# Fitting a nanobody to glutaredoxin

How do you grip a surface made largely of loops, where greasy side chains sit right beside charges? That is the problem at this site on glutaredoxin. L38, L45, F47 and Y49 offer nonpolar surface, while K14, E40, D44, E48 and R51 need water or a polar partner.

Here is the target: MKVEIYGIPENVHKCYGCIEAQKLLKEKGIEYVFYPVLKEAKNDLGFEYDRPRIQELAKRARQRSLAFQYPRIFVDEKLIGGYLQLKQLIGD

And here is the starting nanobody: QVQLVESGGGLVQAGGSLRLSCTASGRTSDIEAMAWFRQAPGKERDRVSAILWYSGSTWYHDSVKGRFTISRDNAKNTVYLQMNSLKPEDTAVYYCAAGVPDRRSSSGYIIYWGQGTQVTVSS

Predicted structure:
């Protein structure tokens, strides 16, 4: 099984689902790739979205809007949703 | 073209709590993030906390972690700052901010500011 996570890295912002999804995959011994969608930036807010990354996500998700809940998780190239859907798929 | 109105400031004893609110109006559909800043007399304005508007992910300055909680209600265009275990060092004018992508720049934000609300923590 091939797992890909689009998510917010902990060093930029706190994203509970992003943290818990990675924790669950590590506990199950499942390898995954993490694609950060947010990065630190020199502006008043201190961060910005990686817009090319989010545009890529929107194409893969077949979504017109760039407004997402995070994480967005793909399993074998199929979007399954977020942490709750991953937990349903592989959790106890 | 975004207006922000803060409320909830006041005088409180050390160890006490306050809840700040900030409601956005105008062209709010483009807001990507909201934040709280504070400015003590003679000091620069510092970022206290931020929240990504759609996803709800949060950031806190180390000096407030564990004591302050940012949250939002998207339906009401409102962000909150719950401030617990307040210290005299938290005394400042607190400002709400909203970040809208600057279309003239590939990576910048236009920042809209509220008028500020005073928080005073007595010892």
């Amino acid at each position: 099984m091939k797992v890909e996570i689009y998510g917010i890295p902990e060093n930029v912002h706190k994203c509970y689902g992003c943290i818990e999804a990675q924790k669950l995959l590590k506990e199950k011994g499942i390898e995954y790739v993490f694609y950060p969608v947010l990065k630190e930036a020199k502006n008043d807010l201190g961060f910005e979205y990686d817009r090319p990354r989010i545009q890529e996500l929107a194409k893969r998700a077949r979504q017109r809007s760039l407004a997402f809940q995070y994480p967005r998780i793909f399993v074998d190239e199929k979007l399954i949703g977020g942490y709750l859907q991953l937990k349903q798929l592989i959790g106890d | 073209q975004v207006q922000l109105v803060e409320s909830g400031g006041g005088l409180v004893q050390a160890g006490g709590s306050l809840r700040l609110s900030c409601t956005a109006s105008g062209r709010t559909s483009d807001i990507e993030a909201m934040a709280w800043f504070r400015q003590a007399p003679g000091k620069e304005r510092d970022r206290v906390s931020a929240i990504l508007w759609y996803s709800g992910s949060t950031w806190y300055h180390d000096s407030v972690k564990g004591r302050f909680t940012i949250s939002r209600d998207n339906a009401k265009n409102t962000v909150y700052l719950q401030m617990n275990s307040l210290k005299p060092e938290d005394t400042a004018v607190y400002y709400c901010a909203a970040g809208v992508p600057d279309r003239r720049s590939s990576s910048g934000y236009i920042i809209y500011w509220g008028q500020g609300t005073q928080v005073t923590v007595s010892s």

Numbering runs sequentially along each chain, with no antibody scheme. Every structure and binding outcome here is computed, not measured. Each trial edits the running best, which at first is the starting design.

## CDR2 and the aromatic patch

We begin with L52F. The binder's L52 rests against the target's H13, L38, F47 and Y49. The prediction flags this edit as much looser than the running best. No reliable bound arrangement emerges, perhaps because a rigid ring fits poorly among those neighbours.

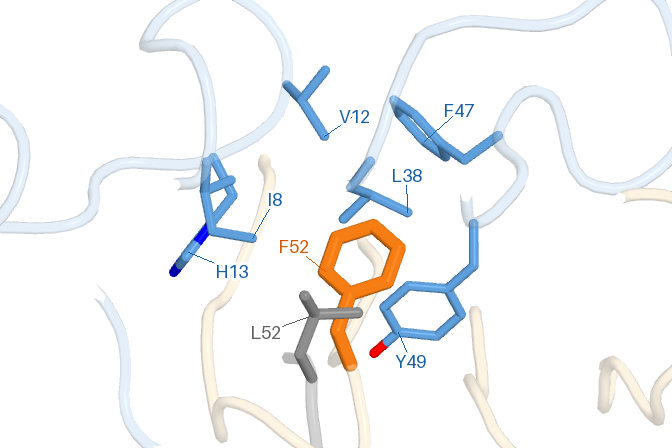
L52F near the target's H13, L38, F47 and Y49, with the old side chain gray, the new one orange and target residues blue. Each close-up shows one of several predicted models, with close polar atoms joined by dashes; some don't hold up in repeat predictions, and the text doesn't count them.

Now take S55I. The binder's S55 only grazes the target's I8, Y49, F68, Q69 and Y70. Should the binder carry this edit, its affinity is expected to fall sharply. The complex cannot be modelled with confidence. These mostly nonpolar surroundings may leave too little room for a branched side chain.

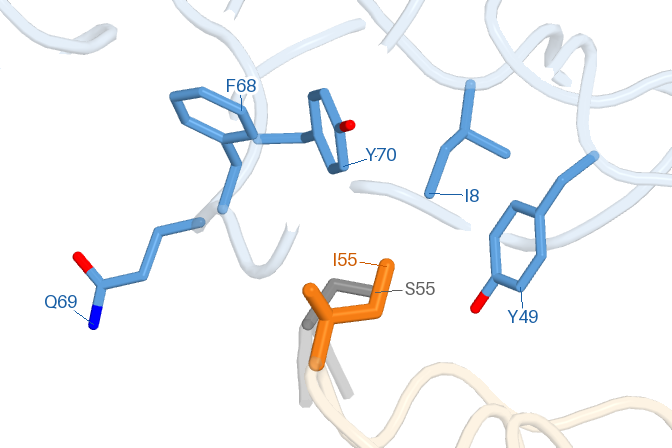
S55I among the target's I8, Y49, F68, Q69 and Y70.

## The loops around the patch

In CDR3, Y109N replaces a tyrosine lying against the target's L45 and E48. The modelled complex binds about as tightly as the running best. Asparagine keeps L45 and hydrogen-bonds to the target's F47 backbone. The binder gains contact with the target's D44 but loses some in CDR2, so the changes may cancel. We keep tyrosine.

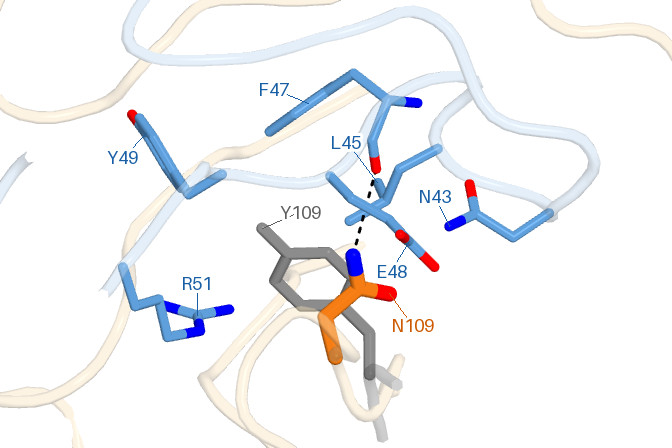
Y109N beside the target's L45, F47 and E48.

Y54G removes a binder ring that contacts the target's A67, F68 and Q69, at a position whose backbone hydrogen-bonds to Q69. In the model, this variant is seemingly a weaker binder. Glycine makes no lasting contact, even through its backbone. A side chain here probably both supplies packing and steadies the loop.

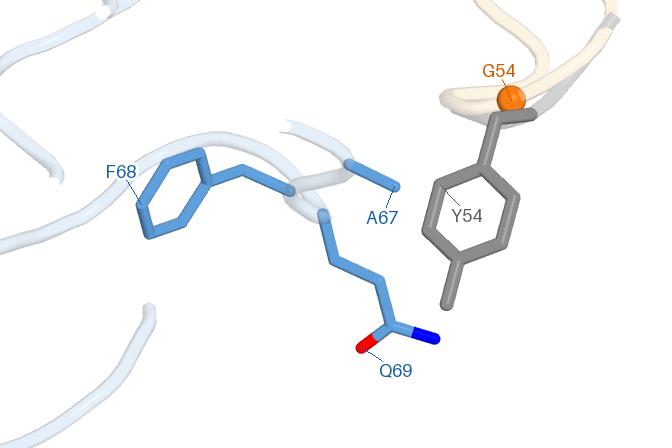
Y54G beside the target's A67, F68 and Q69.

Next is T58Y, where the binder's threonine forms a backbone-to-backbone hydrogen bond with the target's K14. The predicted affinity exceeds that of the running best. The bond survives, and the ring now lies against K14, plausibly covering the greasy stem of the lysine. We carry T58Y forward.

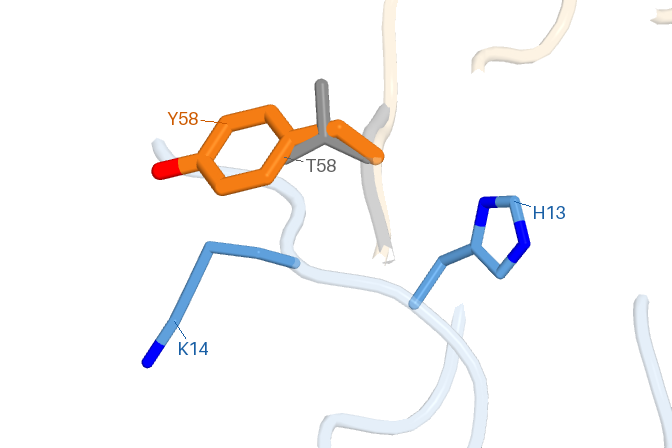
T58Y beside the target's H13 and K14.

I111P changes a CDR3 isoleucine that touches the target's D44 and L45. With proline introduced, the computed affinity drops steeply. Proline keeps D44 but gives up L45, and new contacts elsewhere do not compensate. Lost nonpolar packing and a constrained backbone could both contribute.

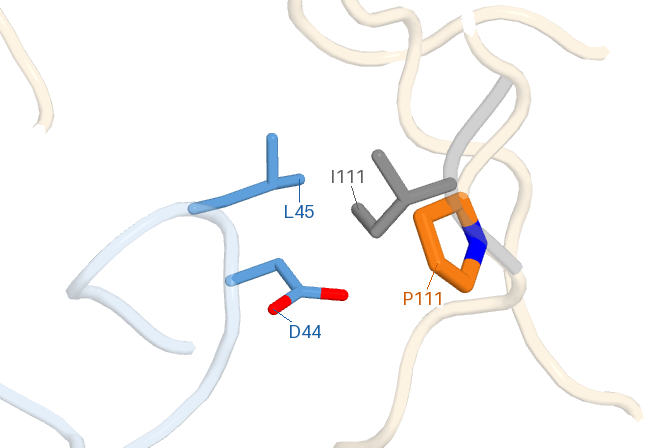
I111P beside the target's D44 and L45.

## Around F47 and Y49

L52F returns, now alongside Y58, again replacing the leucine against the target's H13, L38, F47 and Y49. It is flagged as probably looser than the running best. This time the ring is modelled touching the same residues, but the binder's Y54 loses packing with the target's F68 and Q69, and its I111 loses D44. Extra bulk seems to disturb the fit further away.

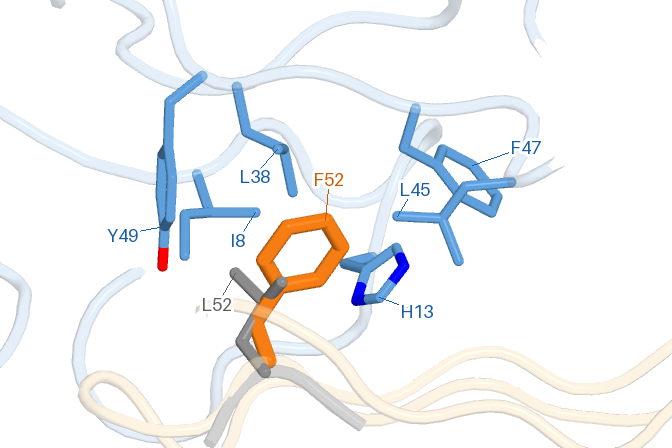
L52F with the target's H13, L38, F47 and Y49.

Y54I revisits the binder's tyrosine on the target's A67, F68 and Q69. With this edit, affinity should hold roughly steady. Isoleucine retains the A67 packing and the backbone bond to Q69. Glycine kept neither, which suggests they matter more than the ring does. Tyrosine stays.

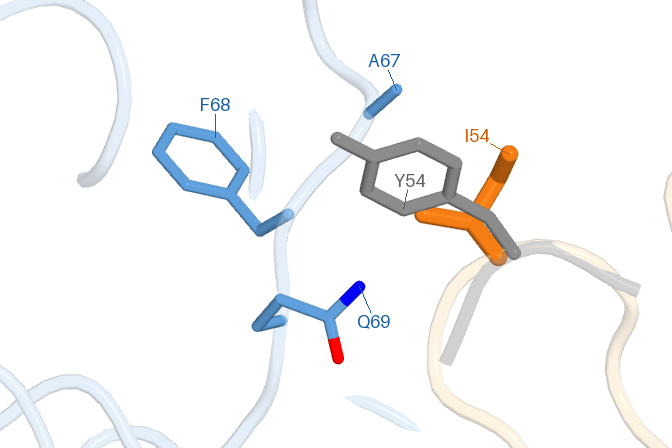
Y54I beside the target's A67, F68 and Q69.

In CDR1, A33N enlarges an alanine that sits against the target's F47. The complex is predicted to bind far less tightly than the running best. Asparagine still touches F47, so the contacts alone do not explain the drop. A larger, polar group may fit badly where a methyl sufficed.

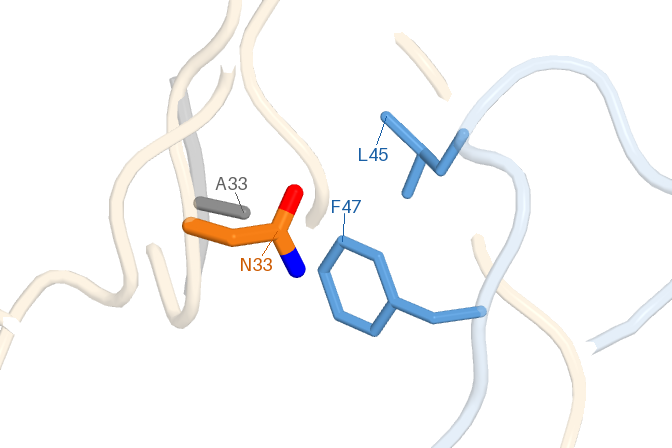
A33N near the target's L45 and F47.

Y109R puts a charge in place of the binder's ring on the target's L45 and E48. The modelled variant is seemingly no different as a binder. Arginine packs with the target's L45 and F47 and hydrogen-bonds to the F47 backbone, but approaches the positive R51. Repulsion may offset the gains, and we leave the edit behind.

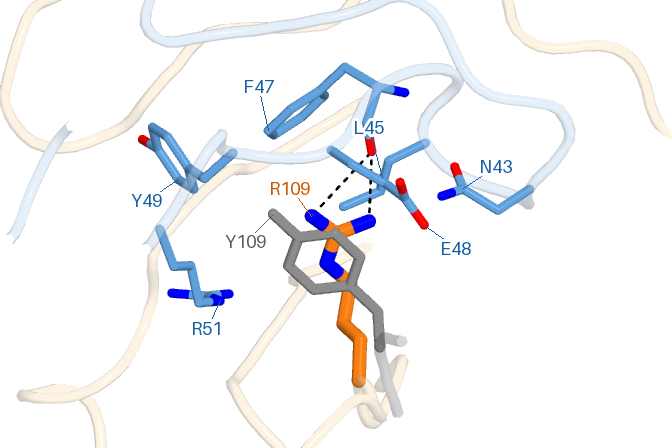
Y109R near the target's L45, F47, E48 and R51.

S55L changes the binder's serine that brushes the target's I8, Y49, F68, Q69 and Y70. Its computed affinity trails the running best by a wide margin. As with isoleucine, no dependable complex appears. Moving the branch does not help, which points toward size as the trouble.

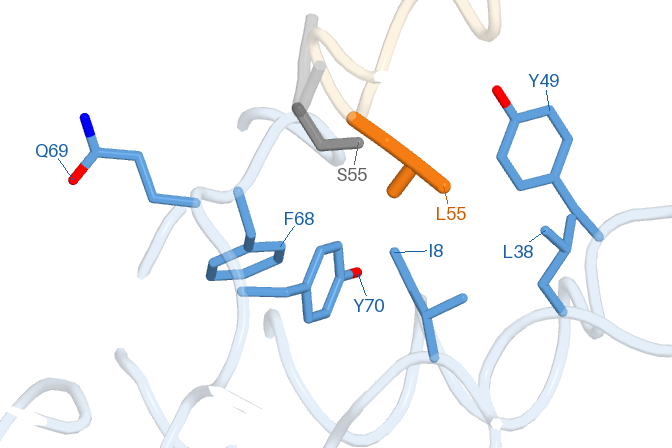
S55L among the target's I8, L38, Y49, F68, Q69 and Y70.

## CDR3 and the surface between H13 and F47

S106T adds a methyl to a CDR3 serine that scarcely reaches the target's R51. With it introduced, predicted affinity stays about level. Threonine is just as marginal, so the methyl presumably finds nothing to cover. Serine stays.

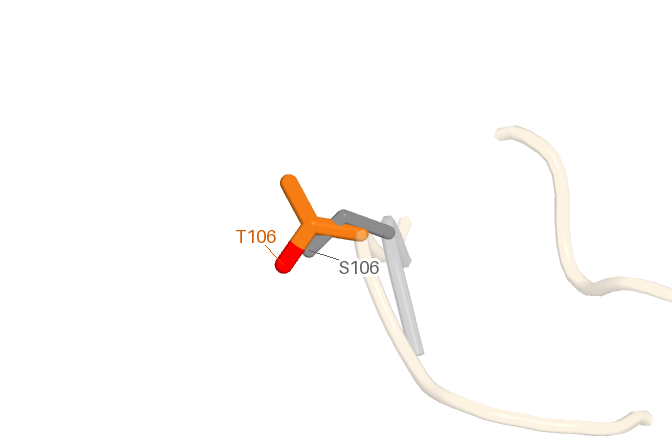
S106T, with no target residue near enough to draw.

W59Y shrinks the binder's tryptophan resting on the target's H13. The prediction marks it as far looser than the running best. Tyrosine still touches H13, and the contacts offer no clear explanation. The smaller ring might cover less surface while adding nothing in return.

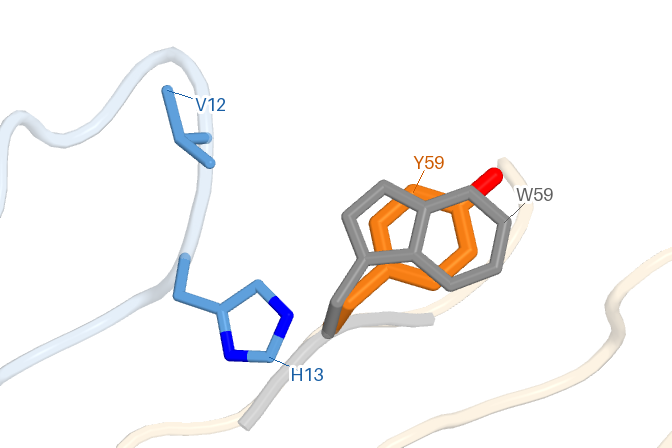
W59Y beside the target's V12 and H13.

D102P changes a CDR3 aspartate with no persistent target contact. Should the binder carry it, affinity is expected to rise. Proline makes no steady contact either. However, the binder's A50 now meets the target's F47, and its G108 backbone bonds to the target's E48 as its S107 lets go. Proline may shape the loop favorably, and removing a negative charge may help too. We carry D102P forward.

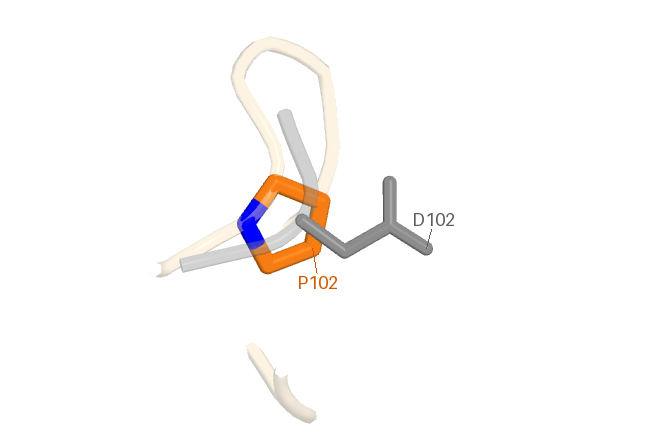
D102P, with no target residue close enough to show.

A33Y puts a ring where the binder's alanine meets the target's F47. The modelled complex binds much less tightly than the running best. Tyrosine reaches both L45 and F47 on the target, but the binder's L52 loses F47 and its S57 loses a backbone bond to the target's H13. Taken with asparagine, this suggests there is room only for something small.

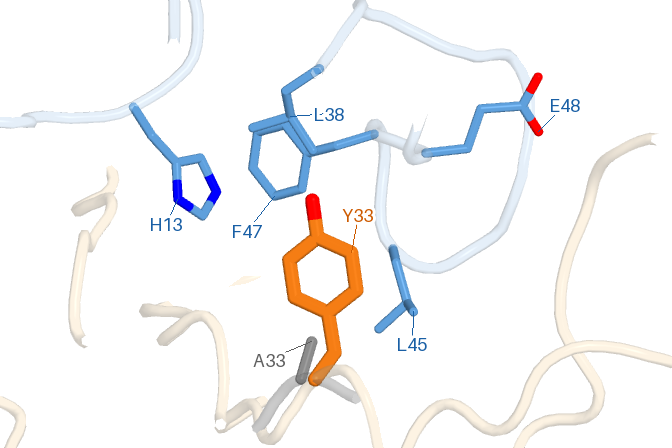
A33Y near the target's H13, L38, L45 and F47.

W59R again replaces the binder's tryptophan on the target's H13. In the model, this variant is seemingly a stronger binder. Arginine keeps H13, adds packing with the target's F47 and forms a salt bridge with its E40. Reach and positive charge probably supply what tyrosine could not. We carry W59R forward.

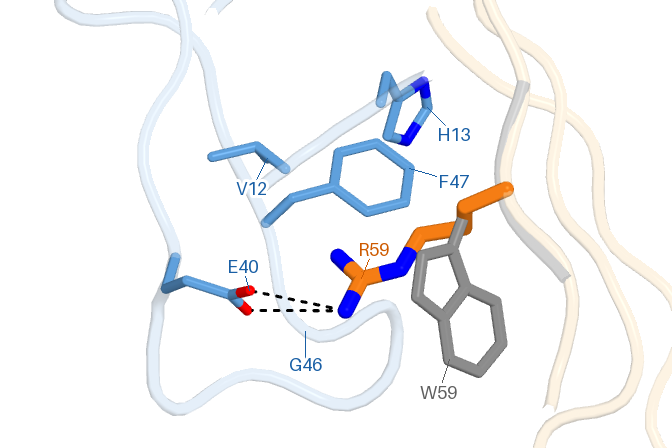
W59R with the target's H13, E40 and F47.

## The Q69 loop and the E48 edge

S55D brings a carboxylate to the binder position skimming the target's I8, Y49, F68, Q69 and Y70. Its predicted affinity falls short of the running best. Aspartate hydrogen-bonds to the target's Y49 and touches Y70, but the binder's S57 loses its backbone bond to the target's H13. Crowding would fit all the replacements here, and partly burying a charge may add a cost.

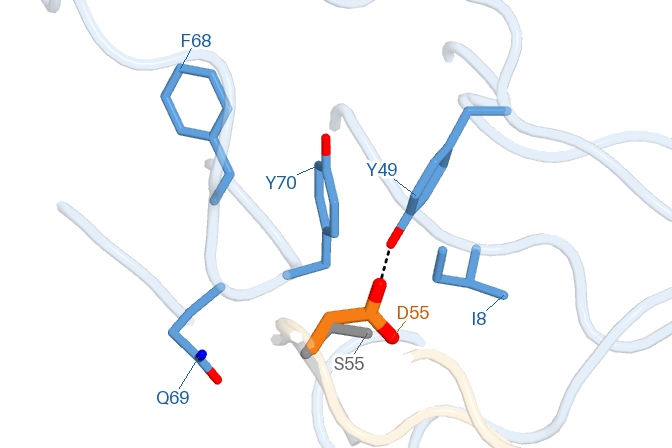
S55D among the target's I8, Y49, F68, Q69 and Y70.

Y54H offers a smaller ring in place of the binder's tyrosine on the target's A67, F68 and Q69. With histidine introduced, computed affinity is essentially unchanged. Like isoleucine, it keeps the A67 packing and the backbone bond to Q69, which apparently suffice. Tyrosine remains.

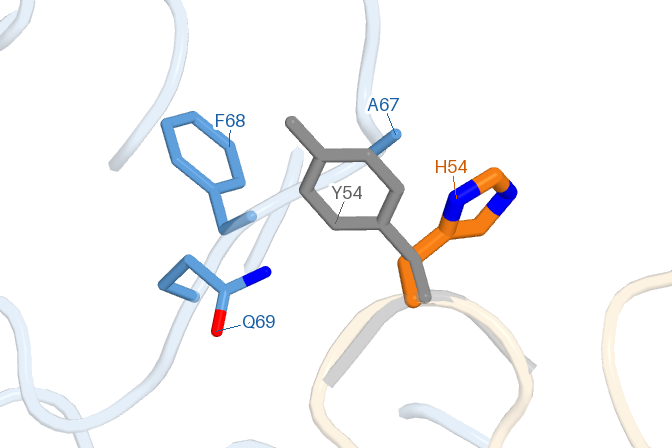
Y54H beside the target's A67, F68 and Q69.

G108N adds a side chain where the binder's backbone hydrogen-bonds to the target's E48. It is flagged as probably weaker in binding than the running best. That bond disappears, and asparagine merely brushes the target's K42 and N43. Glycine may permit a backbone shape or close approach that asparagine does not.

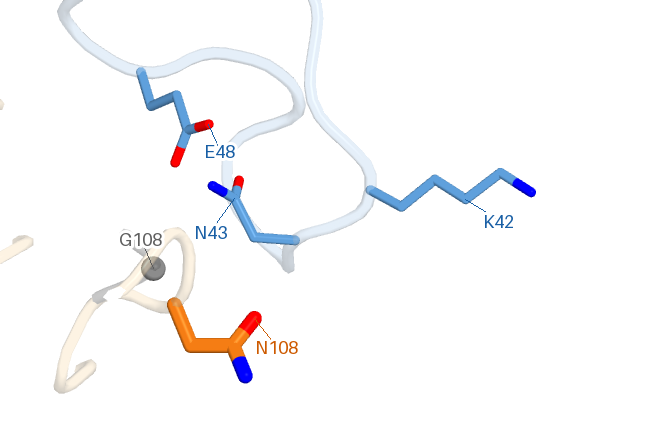
G108N near the target's K42, N43 and E48.

## What this surface asks of a binder

The best design overall carries T58Y/W59R/D102P. It is predicted to bind far better than the start, with a confidently modelled interface.

Its sequence is: QVQLVESGGGLVQAGGSLRLSCTASGRTSDIEAMAWFRQAPGKERDRVSAILWYSGSYRYHDSVKGRFTISRDNAKNTVYLQMNSLKPEDTAVYYCAAGVPPRRSSSGYIIYWGQGTQVTVSS

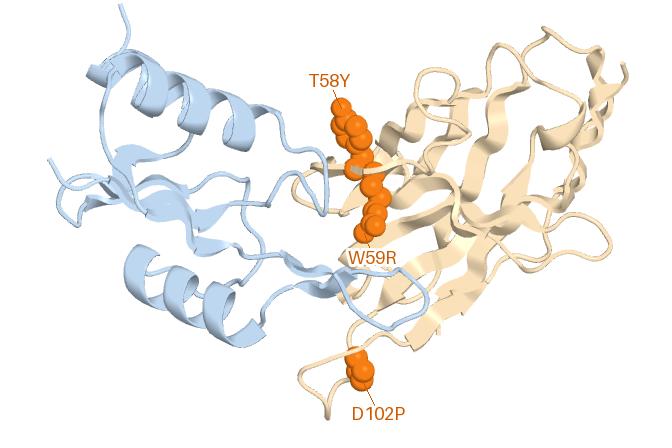
The whole final complex, with the target pale blue, the binder pale orange and side chains that differ from the start as orange spheres.

The predictions favor a closely fitted centre, with the binder's small A33 against the target's F47 and its L52 among H13, L38, F47 and Y49. Binder position 55 does best as serine. Position 54 appears to need a side chain that reaches the target's A67 and preserves the backbone bond to Q69, and tyrosine, isoleucine and histidine all serve.

Around that centre, they favor the binder's Y58 along the target's K14, and a long, positive R59 reaching the target's H13, F47 and E40. The binder's S57 bonds to the target's H13 and its E32 pairs with R51, though neither was edited. In CDR3, the models prefer proline at 102, glycine at 108 and isoleucine at 111 against the target's L45, while 106 and 109 tolerate the changes tried.

The predictions argue against extra bulk at binder positions 33, 52 and 55, glycine at 54, tyrosine at 59, asparagine at 108 and proline at 111. On this surface, a new contact seems worth having only if the neighbouring ones can keep their fit.